The site on this DUF1952 domain-containing protein from Chloroflexota posed a mixed chemical problem: its strands, loops and helices placed greasy side chains beside charged ones and exposed backbone groups. A binder had to cover nonpolar surface without leaving buried polar groups unpartnered.

Target sequence: MFERIVRGIPLWLFREYIEQIGAEGKDDGWLHGEGWRARLTQIEDFEIGSLRVGQVRLEFEGEADSVAGAMAALEPKLMRGGG

Starting nanobody (VHH): QVQLQESGGGLVQAGGSLRLSCATSTHNLNNYIFAWFRQAPGKEREFVAVLTPRLGKIDYANSVKNRFTISRDNAKNTVYLQMNSLKPEDTAVYYCAAEHIITSTRPDNRFANWGQGTQVTVSS

Backbone model:
Amino acid sequence: MFERIVRGIPLWLFREYIEQIGAEGKDDGWLHGEGWRARLTQIEDFEIGSLRVGQVRLEFEGEADSVAGAMAALEPKLMRGGG
Amino acid sequence: QVQLQESGGGLVQAGGSLRLSCATSTHNLNNYIFAWFRQAPGKEREFVAVLTPRLGKIDYANSVKNRFTISRDNAKNTVYLQMNSLKPEDTAVYYCAAEHIITSTRPDNRFANWGQGTQVTVSS
Repeated sequence: MFERIVRGIPLWLFREYIEQIGAEGKDDGWLHGEGWRARLTQIEDFEIGSLRVGQVRLEFEGEADSVAGAMAALEPKLMRGGG
Repeated sequence: QVQLQESGGGLVQAGGSLRLSCATSTHNLNNYIFAWFRQAPGKEREFVAVLTPRLGKIDYANSVKNRFTISRDNAKNTVYLQMNSLKPEDTAVYYCAAEHIITSTRPDNRFANWGQGTQVTVSS
């Protein structure tokens, strides 16, 4: 399992990005792709001064090469979209 | 890891102005939350200003509100702190900090990347 914390992207948009790279939601609360699955969890905000920035925990499980491929496909969307 | 280098500090009279620059090694400022912190001798480091990526939400410490302005120049990959109406209590080492919007570390309110600081001294 491998994990990232992503700031400034709402959960609904993050889910869309994961679906765009080939995932489908199942009844177990995971998004399933070929050889991998991902879970998104809204967690405590990043706080500085009086600002709150939303944080989403991304968890990946699966075959190492499949997870690496999924993250490589996802990362440009997170960096480009950010919003 | 993004590299940060502050500049623009110095000695200035009370009521004067300075602009601090934070040169960054990133090719996209939108990948980071940027903040300025300061530390006076014998005191803990304190928050001064923060700028979030994209549409740029901004906040300031109450002690500097309406006197300091954080901004950025995307073409130069540089973050600024304009300091106006300076007071002796603004004397401190000023630090630029950056936190990537994606991290593999535990979620917390800490910044992972820091410059070496620039001294600002405000004389009466």

All structures and binding effects here were computed predictions, and none was measured experimentally. Numbering runs sequentially along each chain rather than by an antibody scheme. Each mutant was made from, and compared with, the best design so far.

## Mutant 1: position 103

The change p.Thr103Val altered a CDR3 residue that paired backbones with target Ile5 and lay against Ile5 and Arg7. It was predicted to improve binding and was carried forward. Valine kept these contacts, and replacing a hydroxyl with a methyl probably suited the nonpolar surroundings. Elsewhere, binder Arg106 gained a salt bridge to target Glu44, while binder Pro107 left Ile5.

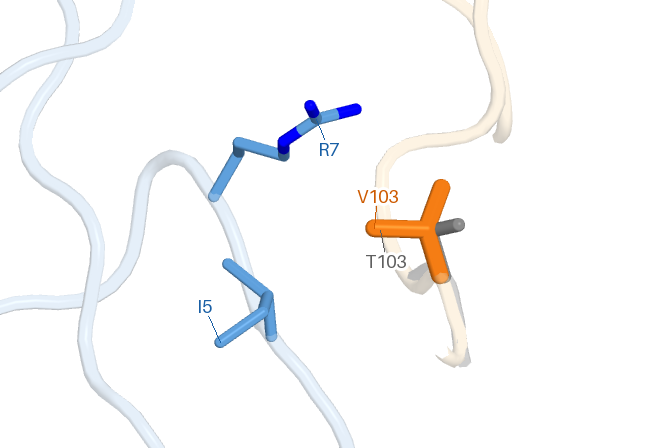
Close-up of p.Thr103Val with target Ile5 and Arg7, showing the old side chain in gray, the new in orange and target residues in blue. These views use one predicted model apiece and draw its polar contacts as dashes; only those that persist from model to model count as bonds in the text.

## Mutant 2: position 50

In CDR2, p.Val50Pro replaced a residue resting on target Ile48 and Leu51. Predicted binding was about the same, so valine stayed. Proline reached only Leu51, and neighboring contacts were both gained and lost. Its small nonpolar ring was apparently an adequate substitute.

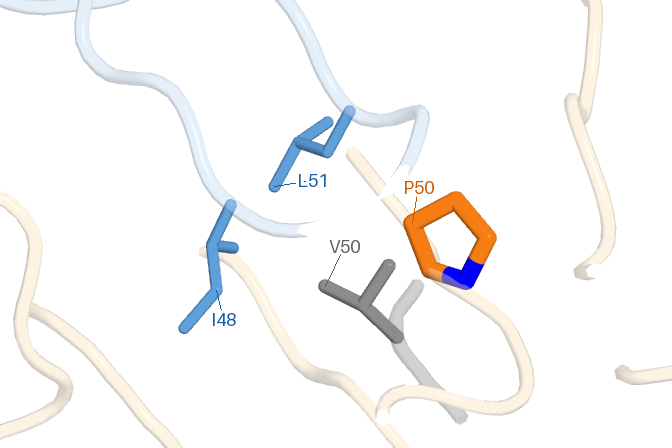
Close-up of p.Val50Pro with target Ile48 and Leu51.

## Mutant 3: positions 54 and 104

Before p.Arg54Trp + p.Ser104Trp, the CDR2 arginine touched target Ile9 and the CDR3 serine only grazed Glu3 and Arg4. The modelled interaction got weaker, and the pair was dropped. Trp54 met target Arg7, Gly8 and Val53, and Trp104 met Arg4, but the binder's Arg106 salt bridge and its Lys57 contact with Leu51 disappeared. The bulky rings may have unsettled their neighbors.

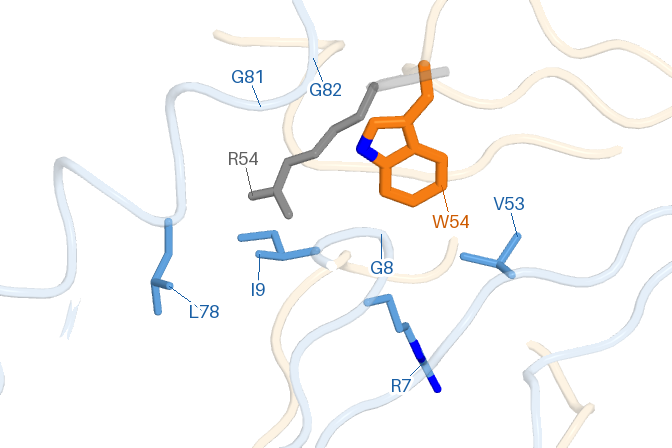
Close-up of p.Arg54Trp with nearby target residues, including Arg7, Gly8, Ile9 and Val53.

## Mutant 4: positions 50 and 99

The pair p.Val50Lys + p.Glu99Asp changed the valine on target Ile48 and Leu51, and a CDR3 glutamate that salt-bridged Arg7 and touched Phe46. This mutant was predicted to bind far worse and was discarded. No reliable bound arrangement emerged. Lysine's charge may have clashed with the greasy patch, or aspartate may have been too short to serve Arg7.

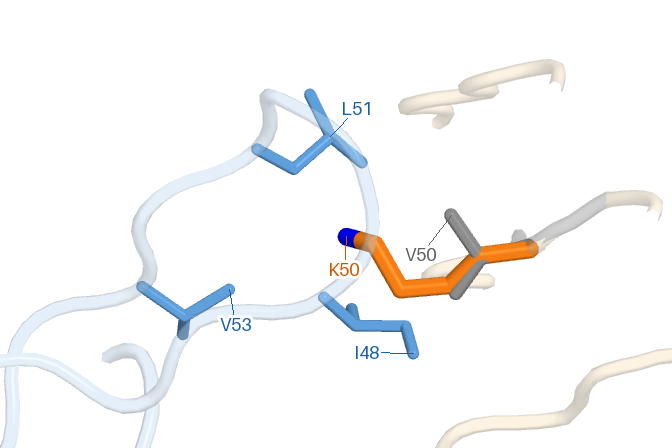
Close-up of p.Val50Lys, laid onto the earlier design's pose, with target Ile48, Leu51 and Val53.

## Mutant 5: positions 100 and 102

Next came p.His100Asn + p.Ile102Leu in CDR3. The histidine touched target Met79 and hydrogen-bonded Arg7 through its backbone, while the isoleucine sat among Arg4, Val6, Leu78 and Met79. The combination was computed to be unfavorable and was not kept. Asn100 held the hydrogen bond but lost Met79, and Leu102 traded Val6 and Leu78 for Met71 and Glu75. Either change could have loosened the fit between target strand and helix.

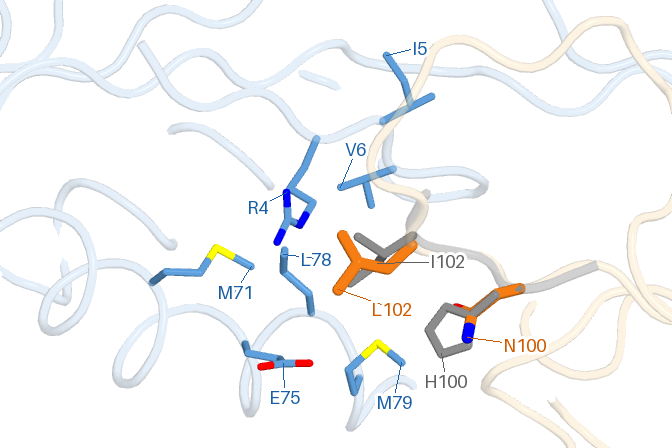
Close-up of p.His100Asn + p.Ile102Leu with target residues including Val6, Met71, Glu75, Leu78 and Met79.

## Mutant 6: positions 33, 99 and 106

The changes were p.Ile33Thr + p.Glu99Tyr + p.Arg106His. Ile33 in CDR1 touched target Phe46, Glu99 engaged Arg7 and Phe46, and Arg106 touched Ile5 and bridged to Glu44. Together they were predicted to impair binding severely and were abandoned. Thr33 and His106 found no stable partner, while Tyr99 lay on Phe46 and Ile48. Lost charge pairing was a plausible cause, though the changes were not separated.

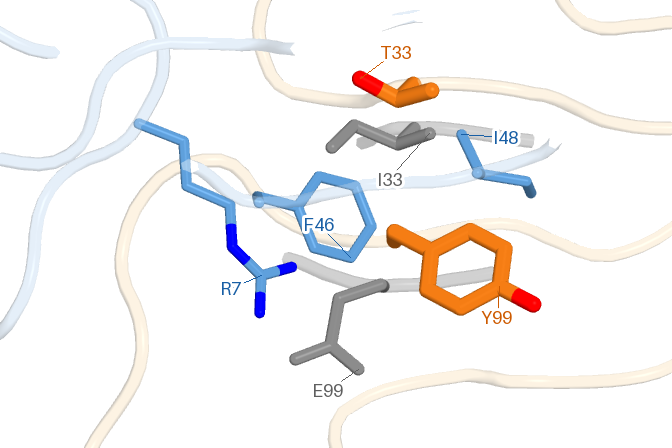
Close-up of p.Ile33Thr + p.Glu99Tyr with target Arg7, Phe46 and Ile48.

## Mutant 7: positions 52, 101 and 104

In p.Thr52Ile + p.Ile101Leu + p.Ser104Arg, the outgoing CDR2 threonine skimmed target Leu51 and Val53, the isoleucine paired backbones with Arg7, and the serine was marginally near Glu3 and Arg4. The modelled interaction got stronger, making this the best design so far. Ile52 settled on Leu51, Leu101 added contact with Arg7 while keeping its backbone bond, and Arg104 lay against Arg4 despite their like charges. Added packing may have outweighed that repulsion and the loss of the Arg106 salt bridge, but no single change could be credited.

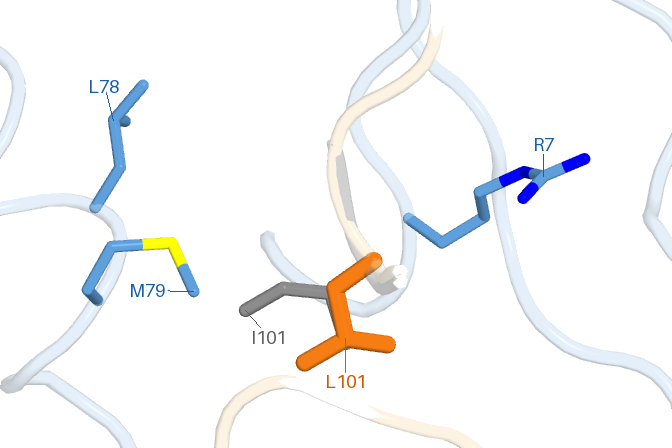
Close-up of p.Ile101Leu with target Arg7, Leu78 and Met79.

## Mutant 8: position 106

The change p.Arg106Lys replaced a CDR3 arginine that by then had no lasting target contact. It was computed to be neutral, and arginine remained. Lysine only brushed target Ile5, so one loosely engaged cation had apparently replaced another.

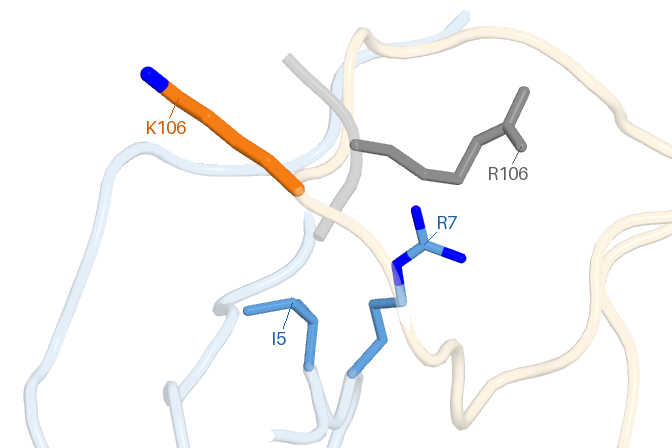
Close-up of p.Arg106Lys with target Ile5 and Arg7.

## Mutant 9: position 99

With p.Glu99Met, the glutamate that touched target Phe46 and salt-bridged Arg7 was changed alone. The modelled interaction got much weaker, so glutamate stayed. Methionine still touched both residues but could not pair with the arginine's charge. This pointed to the salt bridge as the main contribution, consistent with the tyrosine and aspartate mutants if the shorter acid lacked reach.

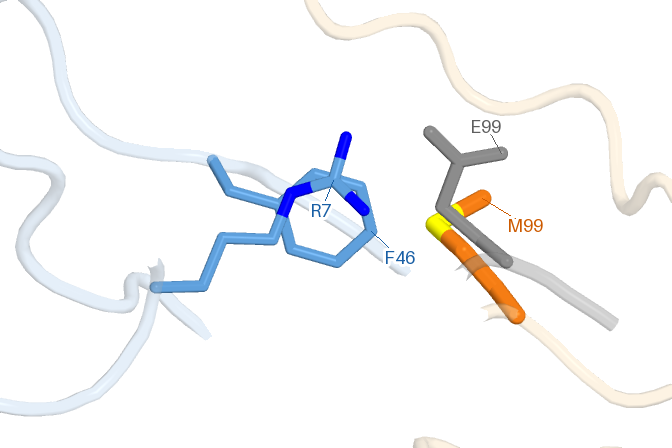
Close-up of p.Glu99Met with target Arg7 and Phe46.

## Mutant 10: positions 106 and 107

The pair p.Arg106Asp + p.Pro107Ser replaced CDR3 residues that both lacked a persistent target contact. The mutant was predicted to bind better and became the best design so far. Asp106 hydrogen-bonded target Gln55, and Ser107 hydrogen-bonded Arg7, although binder Leu101 lost its packing against Arg7. Short polar groups seemed to suit these partners, but their separate contributions were unknown.

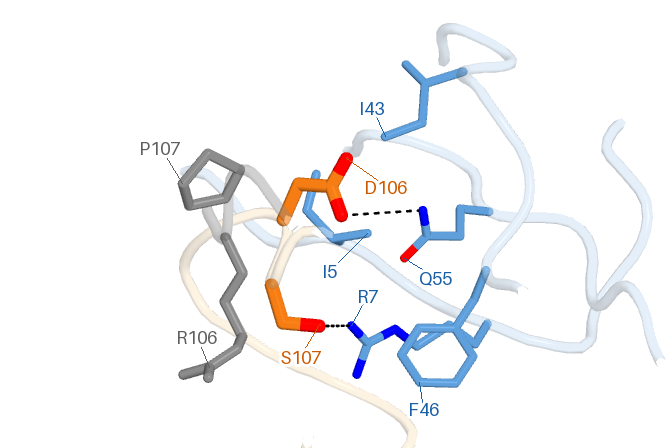
Close-up of p.Arg106Asp + p.Pro107Ser, with the old binder laid onto the new pose, near target residues including Arg7 and Gln55.

## Mutant 11: position 109

In CDR3, p.Asn109Asp altered a residue that touched target Glu47 and hydrogen-bonded its backbone. The change was computed to be unfavorable and was set aside. Asp109 made no consistent contact, and the bond from binder Ser107 to Arg7 also vanished. Aspartate lacks the amide's hydrogen-bond donor and may also have been repelled by Glu47.

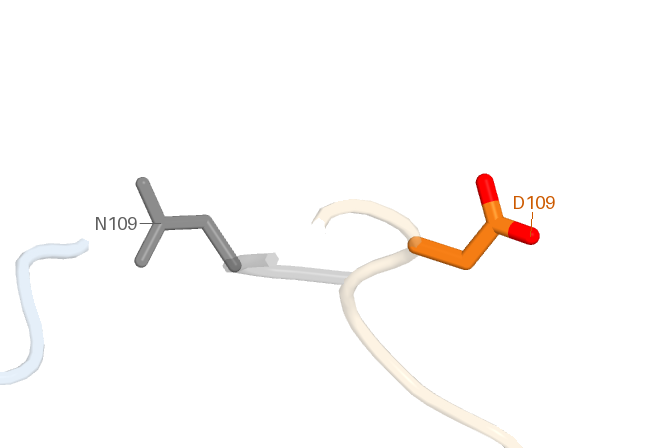
Close-up of p.Asn109Asp, with the old binder laid onto the new pose and no target residue near enough to draw.

## Mutant 12: position 54

Before p.Arg54Ser, the CDR2 arginine touched target Met79 and hydrogen-bonded the backbone of Leu78 and Met79. Predicted binding hardly moved, and arginine was retained. Serine merely grazed target Arg80. The arginine's partners varied between models, suggesting that its bonds were worth little.

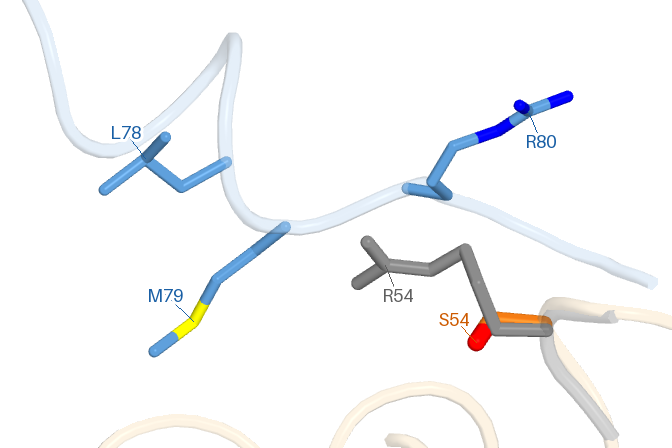
Close-up of p.Arg54Ser with target Leu78, Met79 and Arg80.

## Mutant 13: positions 50 and 106

The changes p.Val50Asn + p.Asp106Gln replaced the valine on target Ile48 and Leu51 and the aspartate bonded to Gln55. They were predicted to impair binding greatly and went no further. Asn50 touched only Ile48, and Gln106 made just glancing contact with Ile5 and Gln55. A polar amide on the greasy patch and the lost hydrogen bond could both have contributed.

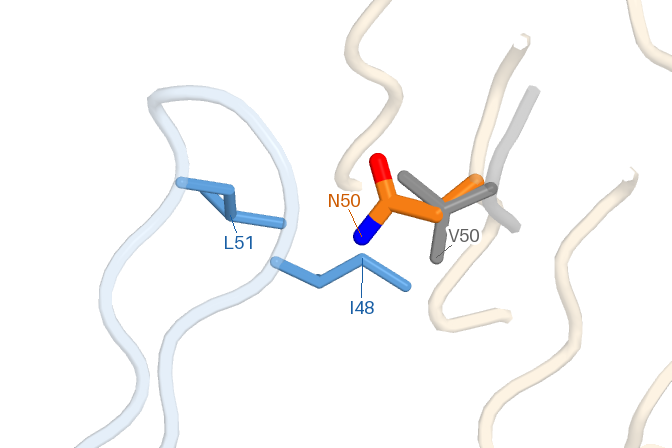
Close-up of p.Val50Asn with target Ile48 and Leu51.

## Mutant 14: positions 103 and 106

In p.Val103Ser + p.Asp106Ser, the original valine lay along target Ile5 and Arg7, and the aspartate bonded Gln55. The mutant was predicted to bind worse and was not adopted. Ser103 kept the backbone bond to Ile5 but lost the side-chain packing, while Ser106 touched Ile5 in place of Gln55. This fitted a nonpolar preference at 103, though the loss at 106 might also have explained it.

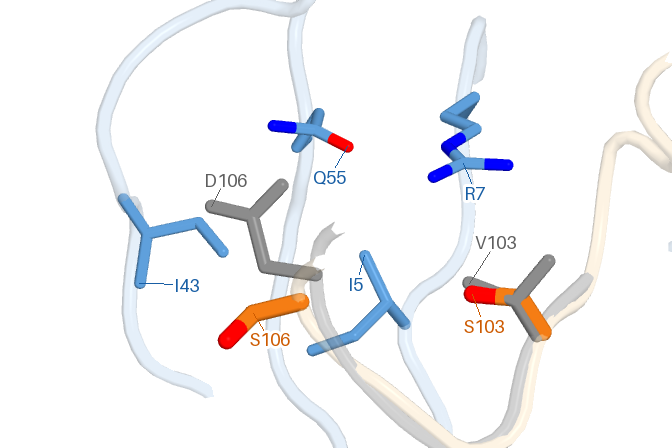
Close-up of p.Val103Ser + p.Asp106Ser with target Ile5, Arg7, Ile43 and Gln55.

## Mutant 15: positions 33 and 111

The pair p.Ile33Trp + p.Phe111Trp enlarged CDR1 and CDR3 residues that both touched target Phe46, the phenylalanine also reaching Ile48. It was computed to be strongly unfavorable and was dropped. Trp33 spread across Arg7, Phe46 and Val53, while Trp111 kept only Ile48. Binder Glu99 lost its salt bridge to Arg7, suggesting that the added bulk crowded it out.

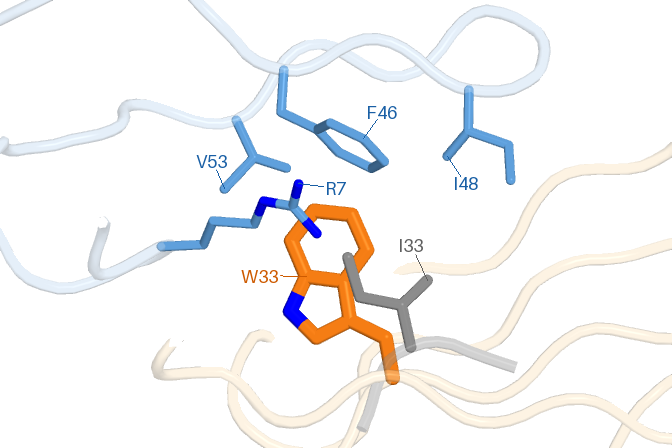
Close-up of p.Ile33Trp with target Arg7, Phe46, Ile48 and Val53.

## Mutant 16: position 59

In CDR2, p.Asp59Phe replaced an aspartate that hydrogen-bonded the side chain and backbone of target Ser50 and touched Leu51. The modelled interaction became far weaker, and aspartate was kept. Phenylalanine covered Gly49, Ser50 and Leu51 but could not replace those bonds, and the hydrogen bonds from binder Asp106 and Ser107 were also lost. The aspartate probably anchored this target loop.

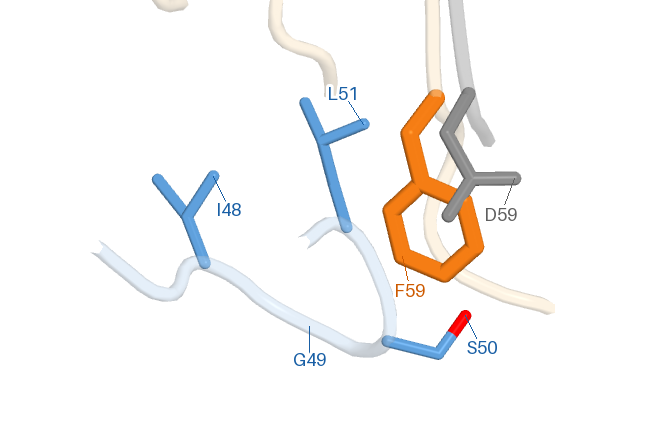
Close-up of p.Asp59Phe with target Ile48, Gly49, Ser50 and Leu51.

## The resulting design

The overall best was mutant 10, carrying p.Thr52Ile + p.Ile101Leu + p.Thr103Val + p.Ser104Arg + p.Arg106Asp + p.Pro107Ser. It was predicted to bind far better than the starting nanobody, with a confidently modelled interface.

Final sequence: QVQLQESGGGLVQAGGSLRLSCATSTHNLNNYIFAWFRQAPGKEREFVAVLIPRLGKIDYANSVKNRFTISRDNAKNTVYLQMNSLKPEDTAVYYCAAEHLIVRTDSDNRFANWGQGTQVTVSS

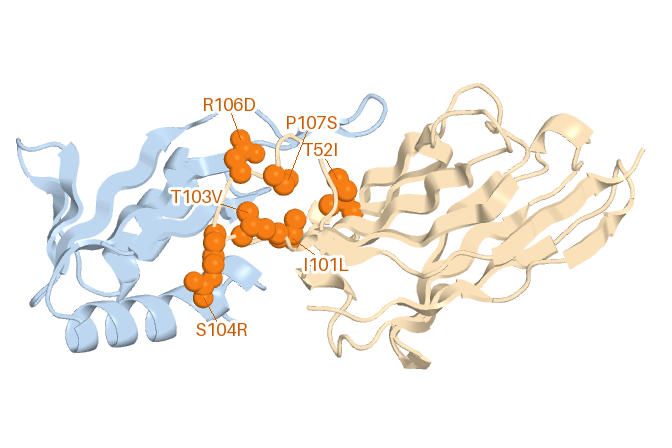
The whole final complex, with the target in pale blue, the binder in pale orange and side chains that differ from the start as orange spheres.

## What the predictions favored

The predictions favored a CDR3 that paired its backbone with target Ile5 and Arg7, with valine at binder 103 and Ile102 reaching toward Leu78 and Met79. Single changes gave the clearest support for polar anchors: binder Glu99 for Arg7, Asp59 for Ser50 and Asn109 for the Glu47 backbone. Short hydrogen-bonding residues at 106 and 107 were favored as a pair.

Target Phe46, Ile48 and Leu51 appeared to suit nonpolar partners of moderate size at binder 33, 50, 52 and 111, though that evidence came mostly from combined changes. Binder 54 tolerated serine. The predictions argued against trading polar anchors for hydrophobic contact or placing an acid beside Glu47 and, less directly, against polar residues at binder 50 or tryptophans crowding the Glu99 salt bridge.